# Editing a minibinder against a Prosopis pectinesterase inhibitor-like protein

The binder covered a largely helical surface of its target, a pectinesterase inhibitor-like protein from Prosopis (the sequence may represent a single domain). Small polar and hydrophobic side chains lay toward one end of this surface, and charged ones toward the other. All structures and binding effects described here were inferred by computation, not observed in experiments.

Target sequence: MKMETLISAFILVALLSSSYQYQPSTARSVFANDLIDQVCQKTRNPSLCESTLESDPRSAGSDTKGLAHIVCDKSLDNANETLYKVVPELVGKAREKAVVDKLQSCRLIYAVIVTDVSSAVAQLDSGKNDVALSYLEIAANGTDSCEKVFTLVPPKMKSPLSDRDNPLMSLIHIAQDIIHLLV

Starting binder, 64 residues: MLEIQLKGLKVMKDIVEEMIEYREDLIDNGDADEEDKEILQYNKAGLEFLEEQIEIVEEKIANQ

Computed backbone of the complex, before any changes:
Amino acid sequence: MKMETLISAFILVALLSSSYQYQPSTARSVFANDLIDQVCQKTRNPSLCESTLESDPRSAGSDTKGLAHIVCDKSLDNANETLYKVVPELVGKAREKAVVDKLQSCRLIYAVIVTDVSSAVAQLDSGKNDVALSYLEIAANGTDSCEKVFTLVPPKMKSPLSDRDNPLMSLIHIAQDIIHLLV
Amino acid sequence: MLEIQLKGLKVMKDIVEEMIEYREDLIDNGDADEEDKEILQYNKAGLEFLEEQIEIVEEKIANQ
Repeated sequence: MKMETLISAFILVALLSSSYQYQPSTARSVFANDLIDQVCQKTRNPSLCESTLESDPRSAGSDTKGLAHIVCDKSLDNANETLYKVVPELVGKAREKAVVDKLQSCRLIYAVIVTDVSSAVAQLDSGKNDVALSYLEIAANGTDSCEKVFTLVPPKMKSPLSDRDNPLMSLIHIAQDIIHLLV
Repeated sequence: MLEIQLKGLKVMKDIVEEMIEYREDLIDNGDADEEDKEILQYNKAGLEFLEEQIEIVEEKIANQ
């Protein structure tokens, strides 16, 4: 079989695939996956972007702005869980004053993160994309500040919040990347 | 936006009040050192600052 025949078969399959018109009973999921794939490939973390958006039924039927809003909402949920559940539980278990102080500093930082992500959502809804991006940058810097409270401020120690701070920073960055697509 | 800011300030106020209580308990139990007493004073000043900011934002909301 000649190389030209194989290339022609690939082109024909690609053309037939682009003419796909059938949508199953879960059509909203199929539409969300197509836009999700396109948007997420333009982010710093396509895998996390896709898993985050695919886990939320609102992604079906969302435009690009709606997908940004969903990632901001997931960031806010994550930050709130850290603020109200994860850090208070660690404070209650801590035996050293230095650990308590660092954890309480991170609670204050997370109160700011929650405020800034909430403000970013409000600005995104108002069409002020550049202001929304600025709030998200401050919030992302907050996750790094919480890590540095443990790793760089004496007594230096391993952060007990890296499994919270790092995924949240990634979600915030994904939200920024999606908002950058709105012009 | 003022309402978002007010909520954040109130959460921070609650956290600082908890930090104050923690150190007041150390003092009451005889477990505090001089650094603990200095941190308590910073936390009390921080609480006063937060209370002033809350009042300012509440007044702005009332004047909307």

The binder's first helix ran along this surface, while the following loop and second helix approached the charged end. A script chose the edits, making each on the best design so far.

## 1. I4K

Binder I4, early in the first helix, packed against target T115 and S118. The I4K variant's predicted affinity sank far below that of the starting design, and the edit was dropped. No reliable binding pose emerged. Threonine and serine can accommodate a compact hydrophobic neighbor but offer no opposite charge, so lysine may have been costly to bury there.

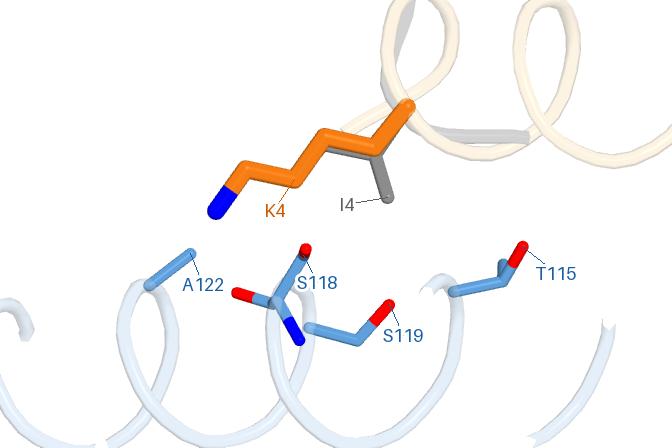
I4K laid onto the earlier pose near target T115, S118, S119 and A122, with the old side chain gray, the new one orange and target residues blue. Each close-up shows one of several predicted models, with close polar atoms joined by dashes; the text follows the consensus of the predictions, so the two can differ.

## 2. R23H

Binder R23, in the first helix, formed a salt bridge with target D101. With R23H, predicted affinity was severely compromised, so arginine stayed. The variant could not be placed on the target with confidence. Histidine is shorter and mostly uncharged at neutral pH, and probably could not sustain the pairing.

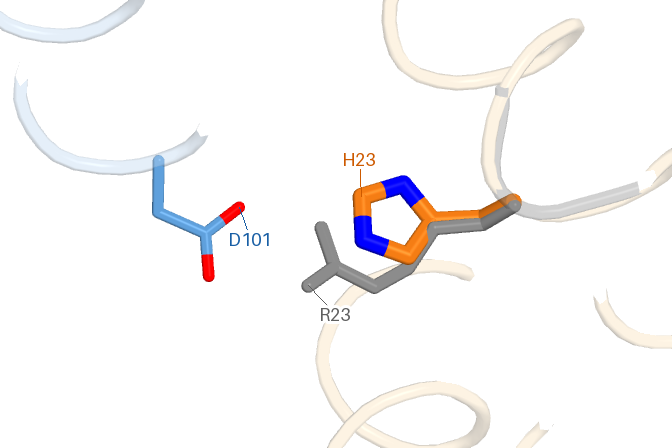
R23H laid onto the earlier pose, beside target D101.

## 3. L26F

Binder L26, late in the first helix, only grazed target K97. The L26F variant's predicted affinity for the target increased, making it the best design so far.

F26 packed against K97. Elsewhere, binder M19 gained contact with target L108, while binder D33 lost its salt bridge to K97. Lysine has a long hydrocarbon stem beneath its charged tip, and covering that stem with an aromatic ring may have helped outweigh the lost bridge.

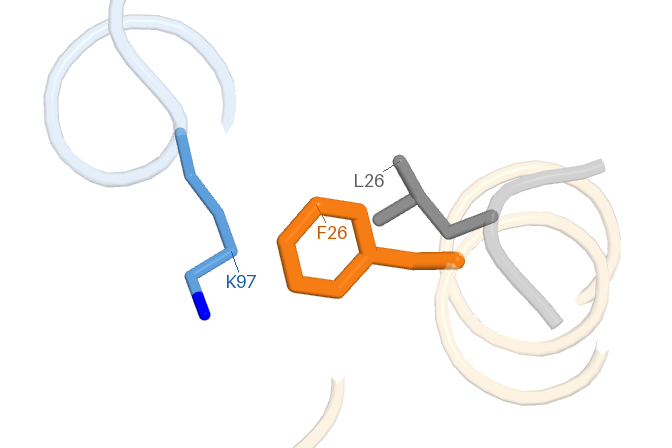
L26F beside target K97.

## 4. D36E

Binder D36, in the second helix, both packed against target K97 and formed a salt bridge with it. The D36E variant's modelled affinity fell far below that of the best design so far, and aspartate was retained. No dependable pose was found. Glutamate keeps the charge but adds a methylene group, which suggests that the site needed an acid of a particular length.

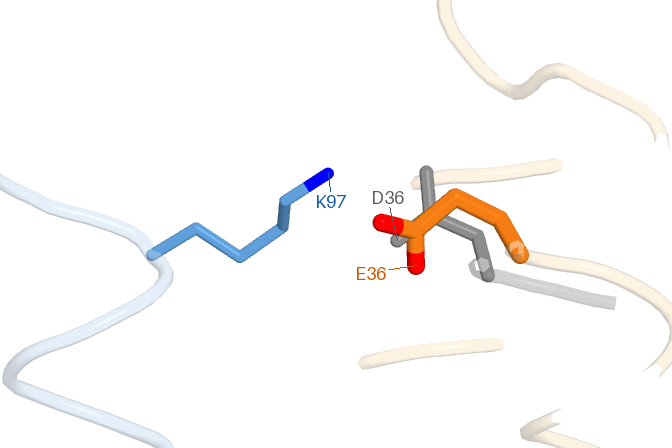
D36E laid onto the earlier pose, beside target K97.

## 5. L50I

Binder L50, in the second helix, had no stable contact with the target. Predicted affinity improved with L50I, which was carried forward alongside L26F. Isoleucine made no lasting contact either, so the interface did not explain the gain. Its different branching might have altered packing within the binder.

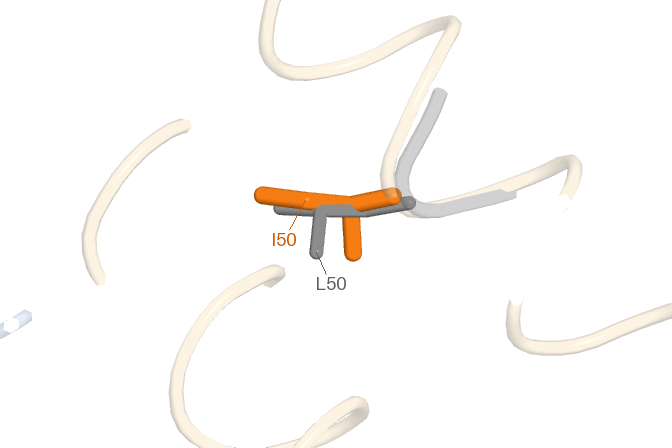
L50I, with no target residue close enough to be drawn.

## 6. D31V

Binder D31, in the loop between the helices, brushed target K97. The D31V variant's predicted affinity was roughly maintained, and the best design so far stayed as it was. Valine had no consistent contact with the target. Losing the charge at little cost suggested that this aspartate had contributed little.

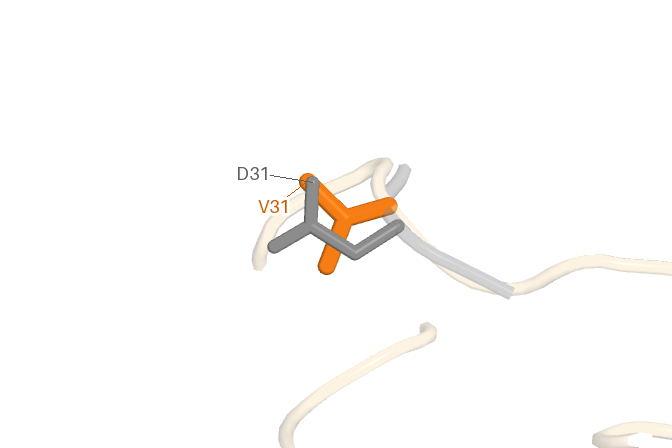
D31V, with no target residue within drawing range.

## 7. M12Q

Binder M12, in the first helix, packed against target L108. The M12Q variant's expected affinity dropped below that of the best design so far, so methionine remained. Glutamine still lay against L108, but its polar amide was probably a poorer match for leucine, which offers no side-chain hydrogen bonds to replace those with water.

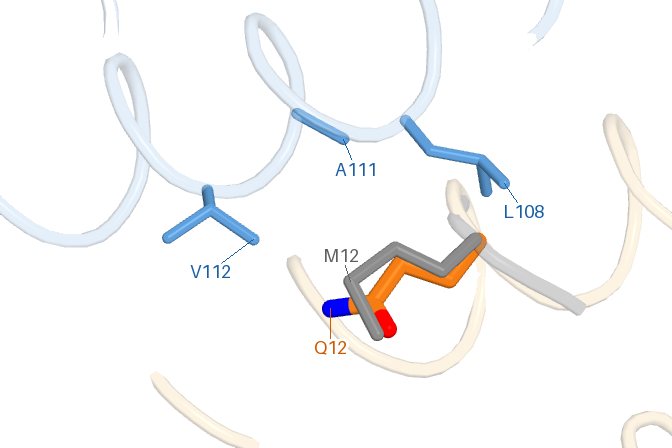
M12Q near target L108, A111 and V112.

## 8. E18D

Binder E18, midway along the first helix, formed a salt bridge with target R107. For E18D, predicted affinity was compromised, and the edit was discarded. Aspartate kept the bridge, but the binder shifted on the target. The shorter side chain may have reached R107 only at the expense of fit elsewhere.

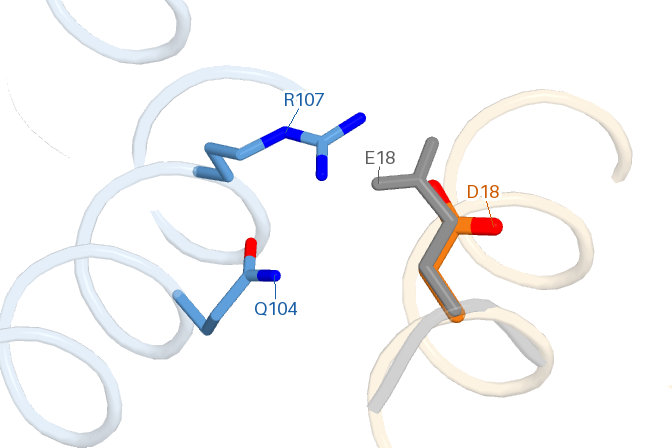
E18D near target Q104 and R107.

## 9. D31E

The binder's loop residue D31 still made only glancing contact with target K97. The D31E variant's computed affinity for the target increased, and it became the best design so far.

Glutamate also just skimmed K97, so the contacts gave no clear explanation. A longer acid might have benefited more from the nearby positive charge. That would fit valine's neutral result if the original aspartate had gained little from it.

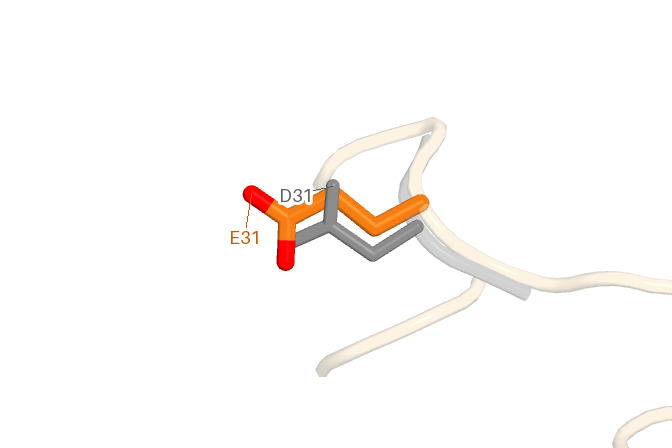
D31E, with no target residue near enough to be shown.

## 10. V11S

Binder V11, in the first helix, packed against target L83 and A111. The V11S variant's predicted affinity sank well below that of the best design so far, by a large margin, and valine was kept. Serine made only faint contact with target Y84 and A111, and the pose moved. Being smaller and polar, it probably left this hydrophobic spot poorly filled.

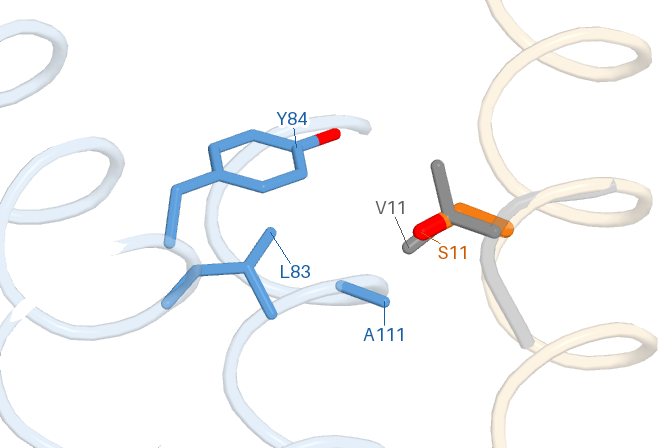
V11S near target L83, Y84 and A111.

## 11. Y42E

Binder Y42, in the second helix, made no persistent contact with the target. Modelled affinity improved with Y42E, which joined L26F, L50I and D31E in the best design so far. The pose shifted, but glutamate found no steady partner on the target either. The gain could have come from the repositioning or the added negative charge; the contacts left this unresolved.

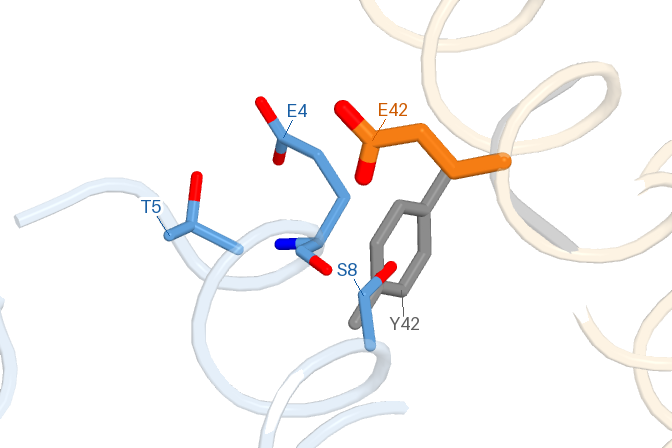
Y42E near target E4, T5 and S8, with the old binder laid onto the new pose.

## 12. E18L

In the best design so far, binder E18 remained paired with target R107. The E18L variant's predicted affinity for the target decreased sharply, and the edit was set aside. Leucine, which cannot form a salt bridge, packed against target L108, and the binder adopted a different pose. Together with E18D, this suggested that glutamate helped set the helix's position along the target.

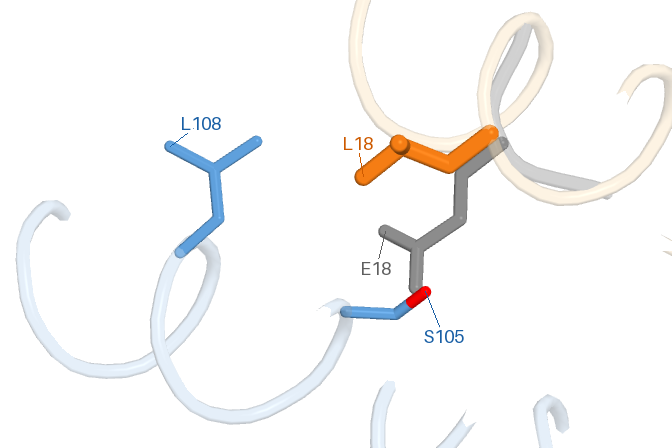
E18L near target S105 and L108, with the old binder laid onto the new pose.

## 13. I39R

Binder I39, in the second helix, lightly touched target D101. The I39R variant's computed affinity fell below that of the best design so far, so isoleucine stayed.

Arginine formed a salt bridge with D101, but binder V11 lost its packing on target L83, as did binder Y22 on target K97. D101 already had a partner in binder R23, so another bridge may have added too little to repay those losses.

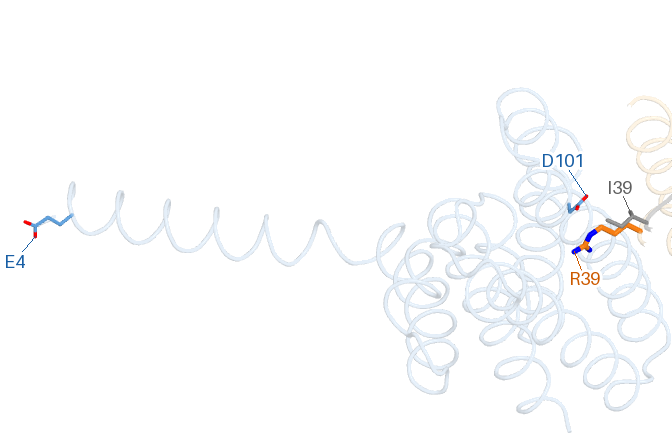
I39R near target E4 and D101.

## 14. V16I

Binder V16, in the first helix, rested against target L108. With V16I, predicted affinity was essentially unaltered, and the edit was not carried forward. Isoleucine packed against the same leucine. Both side chains are branched and hydrophobic, and the extra carbon apparently neither crowded the site nor added much.

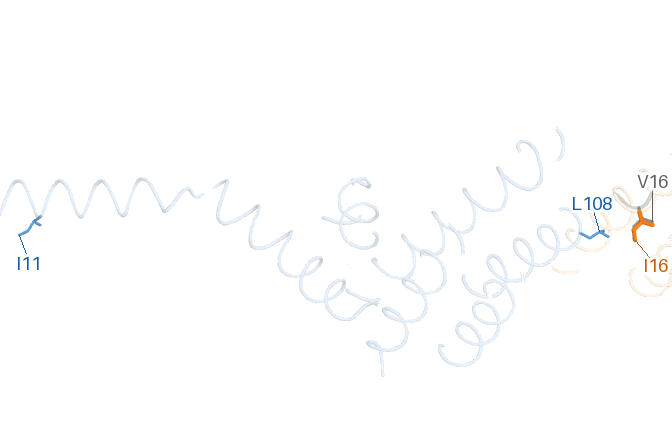
V16I near target I11 and L108.

## 15. Y22K

Binder Y22, in the first helix, packed against target K97 and V100. The Y22K variant's expected affinity for the target decreased, and tyrosine was retained.

Lysine made no stable target contact. Binder R23 now sat close to the similarly charged target K97, and binder V11 lost contact with target L83. Removing the ring's packing surface while adding positive charge near K97 probably accounted for the decline.

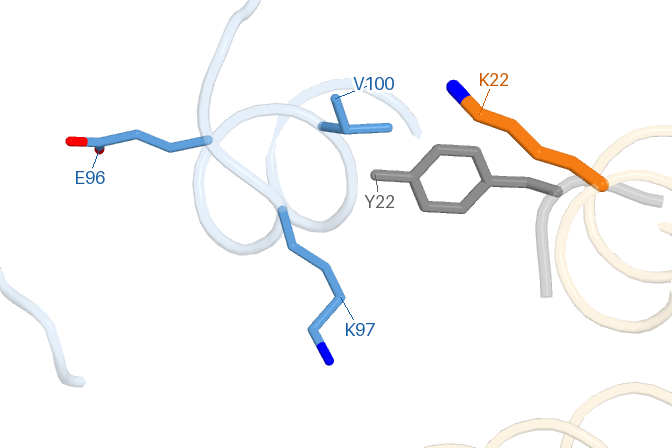
Y22K near target E96, K97 and V100.

## 16. I15Y

Binder I15, central to the first helix, packed against target R107 and L108. The I15Y variant's predicted affinity dropped far below that of the best design so far, and isoleucine remained. No trustworthy pose emerged. Tyrosine is much bulkier and may not have fitted in the middle of the interface.

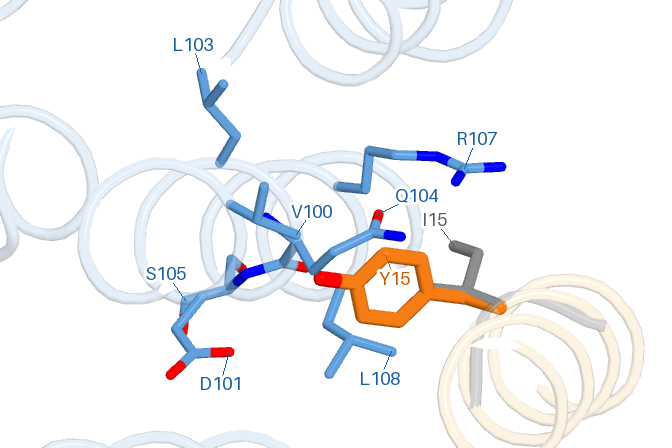
I15Y laid onto the earlier pose, among target residues including Q104, R107 and L108.

## 17. E18Q

Binder E18 still held its salt bridge to target R107. For E18Q, modelled affinity was compromised, so glutamate stayed.

Glutamine formed a hydrogen bond to R107 in place of the bridge. Because it closely matches glutamate in size, this variant pointed to the value of the charge. Aspartate had kept the charge without the length, while leucine, with neither the charge nor a polar tip, had suffered the largest predicted loss.

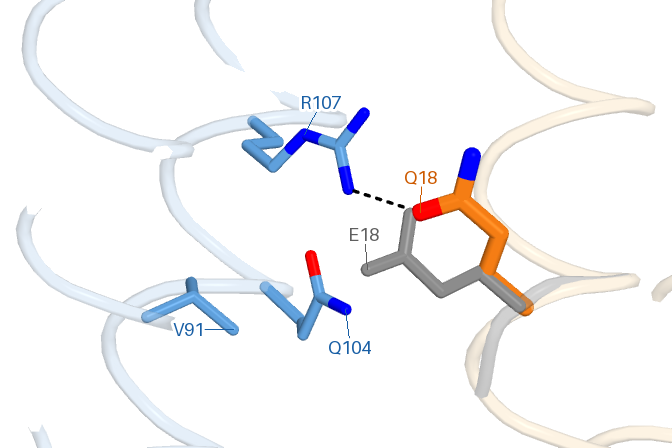
E18Q near target V91, Q104 and R107.

## 18. D36W

Binder D36 continued to pack against target K97 and pair with its charge. The D36W variant's predicted affinity for the target decreased steeply, and the edit was dropped.

Tryptophan packed against target K97 and D101, but the salt bridge was gone. Binder I4, V11 and Y22 also lost their packing on target T115, L83 and K97, respectively. The large ring may have disturbed the fit along the whole interface. As with D36E, the site seemed to need a short acid.

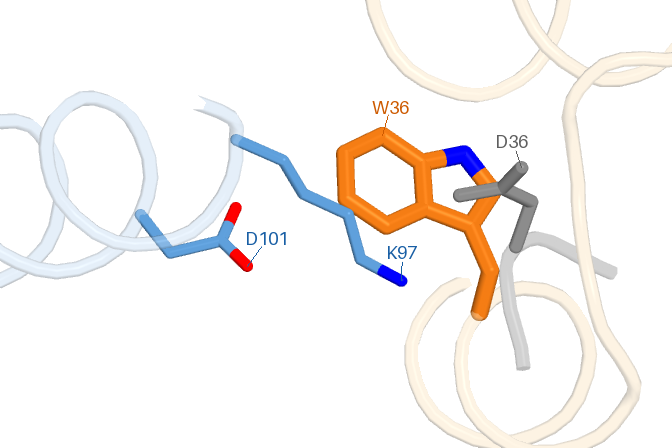
D36W near target K97 and D101.

## What this target wants from a binder

The best design overall was the one from variant 11, carrying L26F, L50I, D31E and Y42E. Its predicted affinity was far higher than the starting design's, and its interface was modelled with confidence.

Final binder sequence: MLEIQLKGLKVMKDIVEEMIEYREDFIDNGEADEEDKEILQENKAGLEFIEEQIEIVEEKIANQ

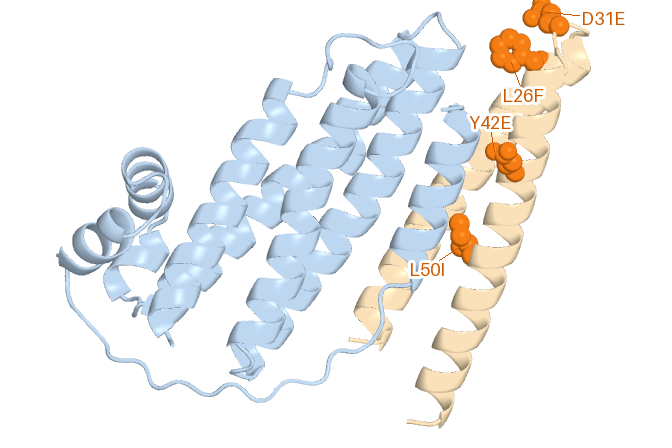
The whole final complex, with the target pale blue, the binder pale orange and side chains that differ from the start as orange spheres.

The predictions favored hydrophobic side chains of moderate size along the binder's first helix: I4 against target T115 and S118, V11 against L83 and A111, M12 against L108 and V112, and I15 against R107 and L108. At binder position 16, valine and isoleucine served about equally against L108. Binder M1 packed against target S119 and Y135, and binder M19 against target Q104, but neither was varied.

At the charged end, the predictions favored salt bridges with the right reach: binder E18 to target R107, R23 to D101, and D36 to K97. They also favored aromatic rings around target K97, supplied by binder F26 and Y22, with the tyrosine also covering target V100. Binder E31, E42 and I50 were preferred too, although direct contacts did not explain why.

The predictions argued against polar or charged replacements in the hydrophobic strip, extra bulk at binder positions 15 and 36, and added positive charge at 22 or 39. Even conservative changes to the acids at 18 and 36 were disfavored, and a new contact did not help when established packing was lost along with it.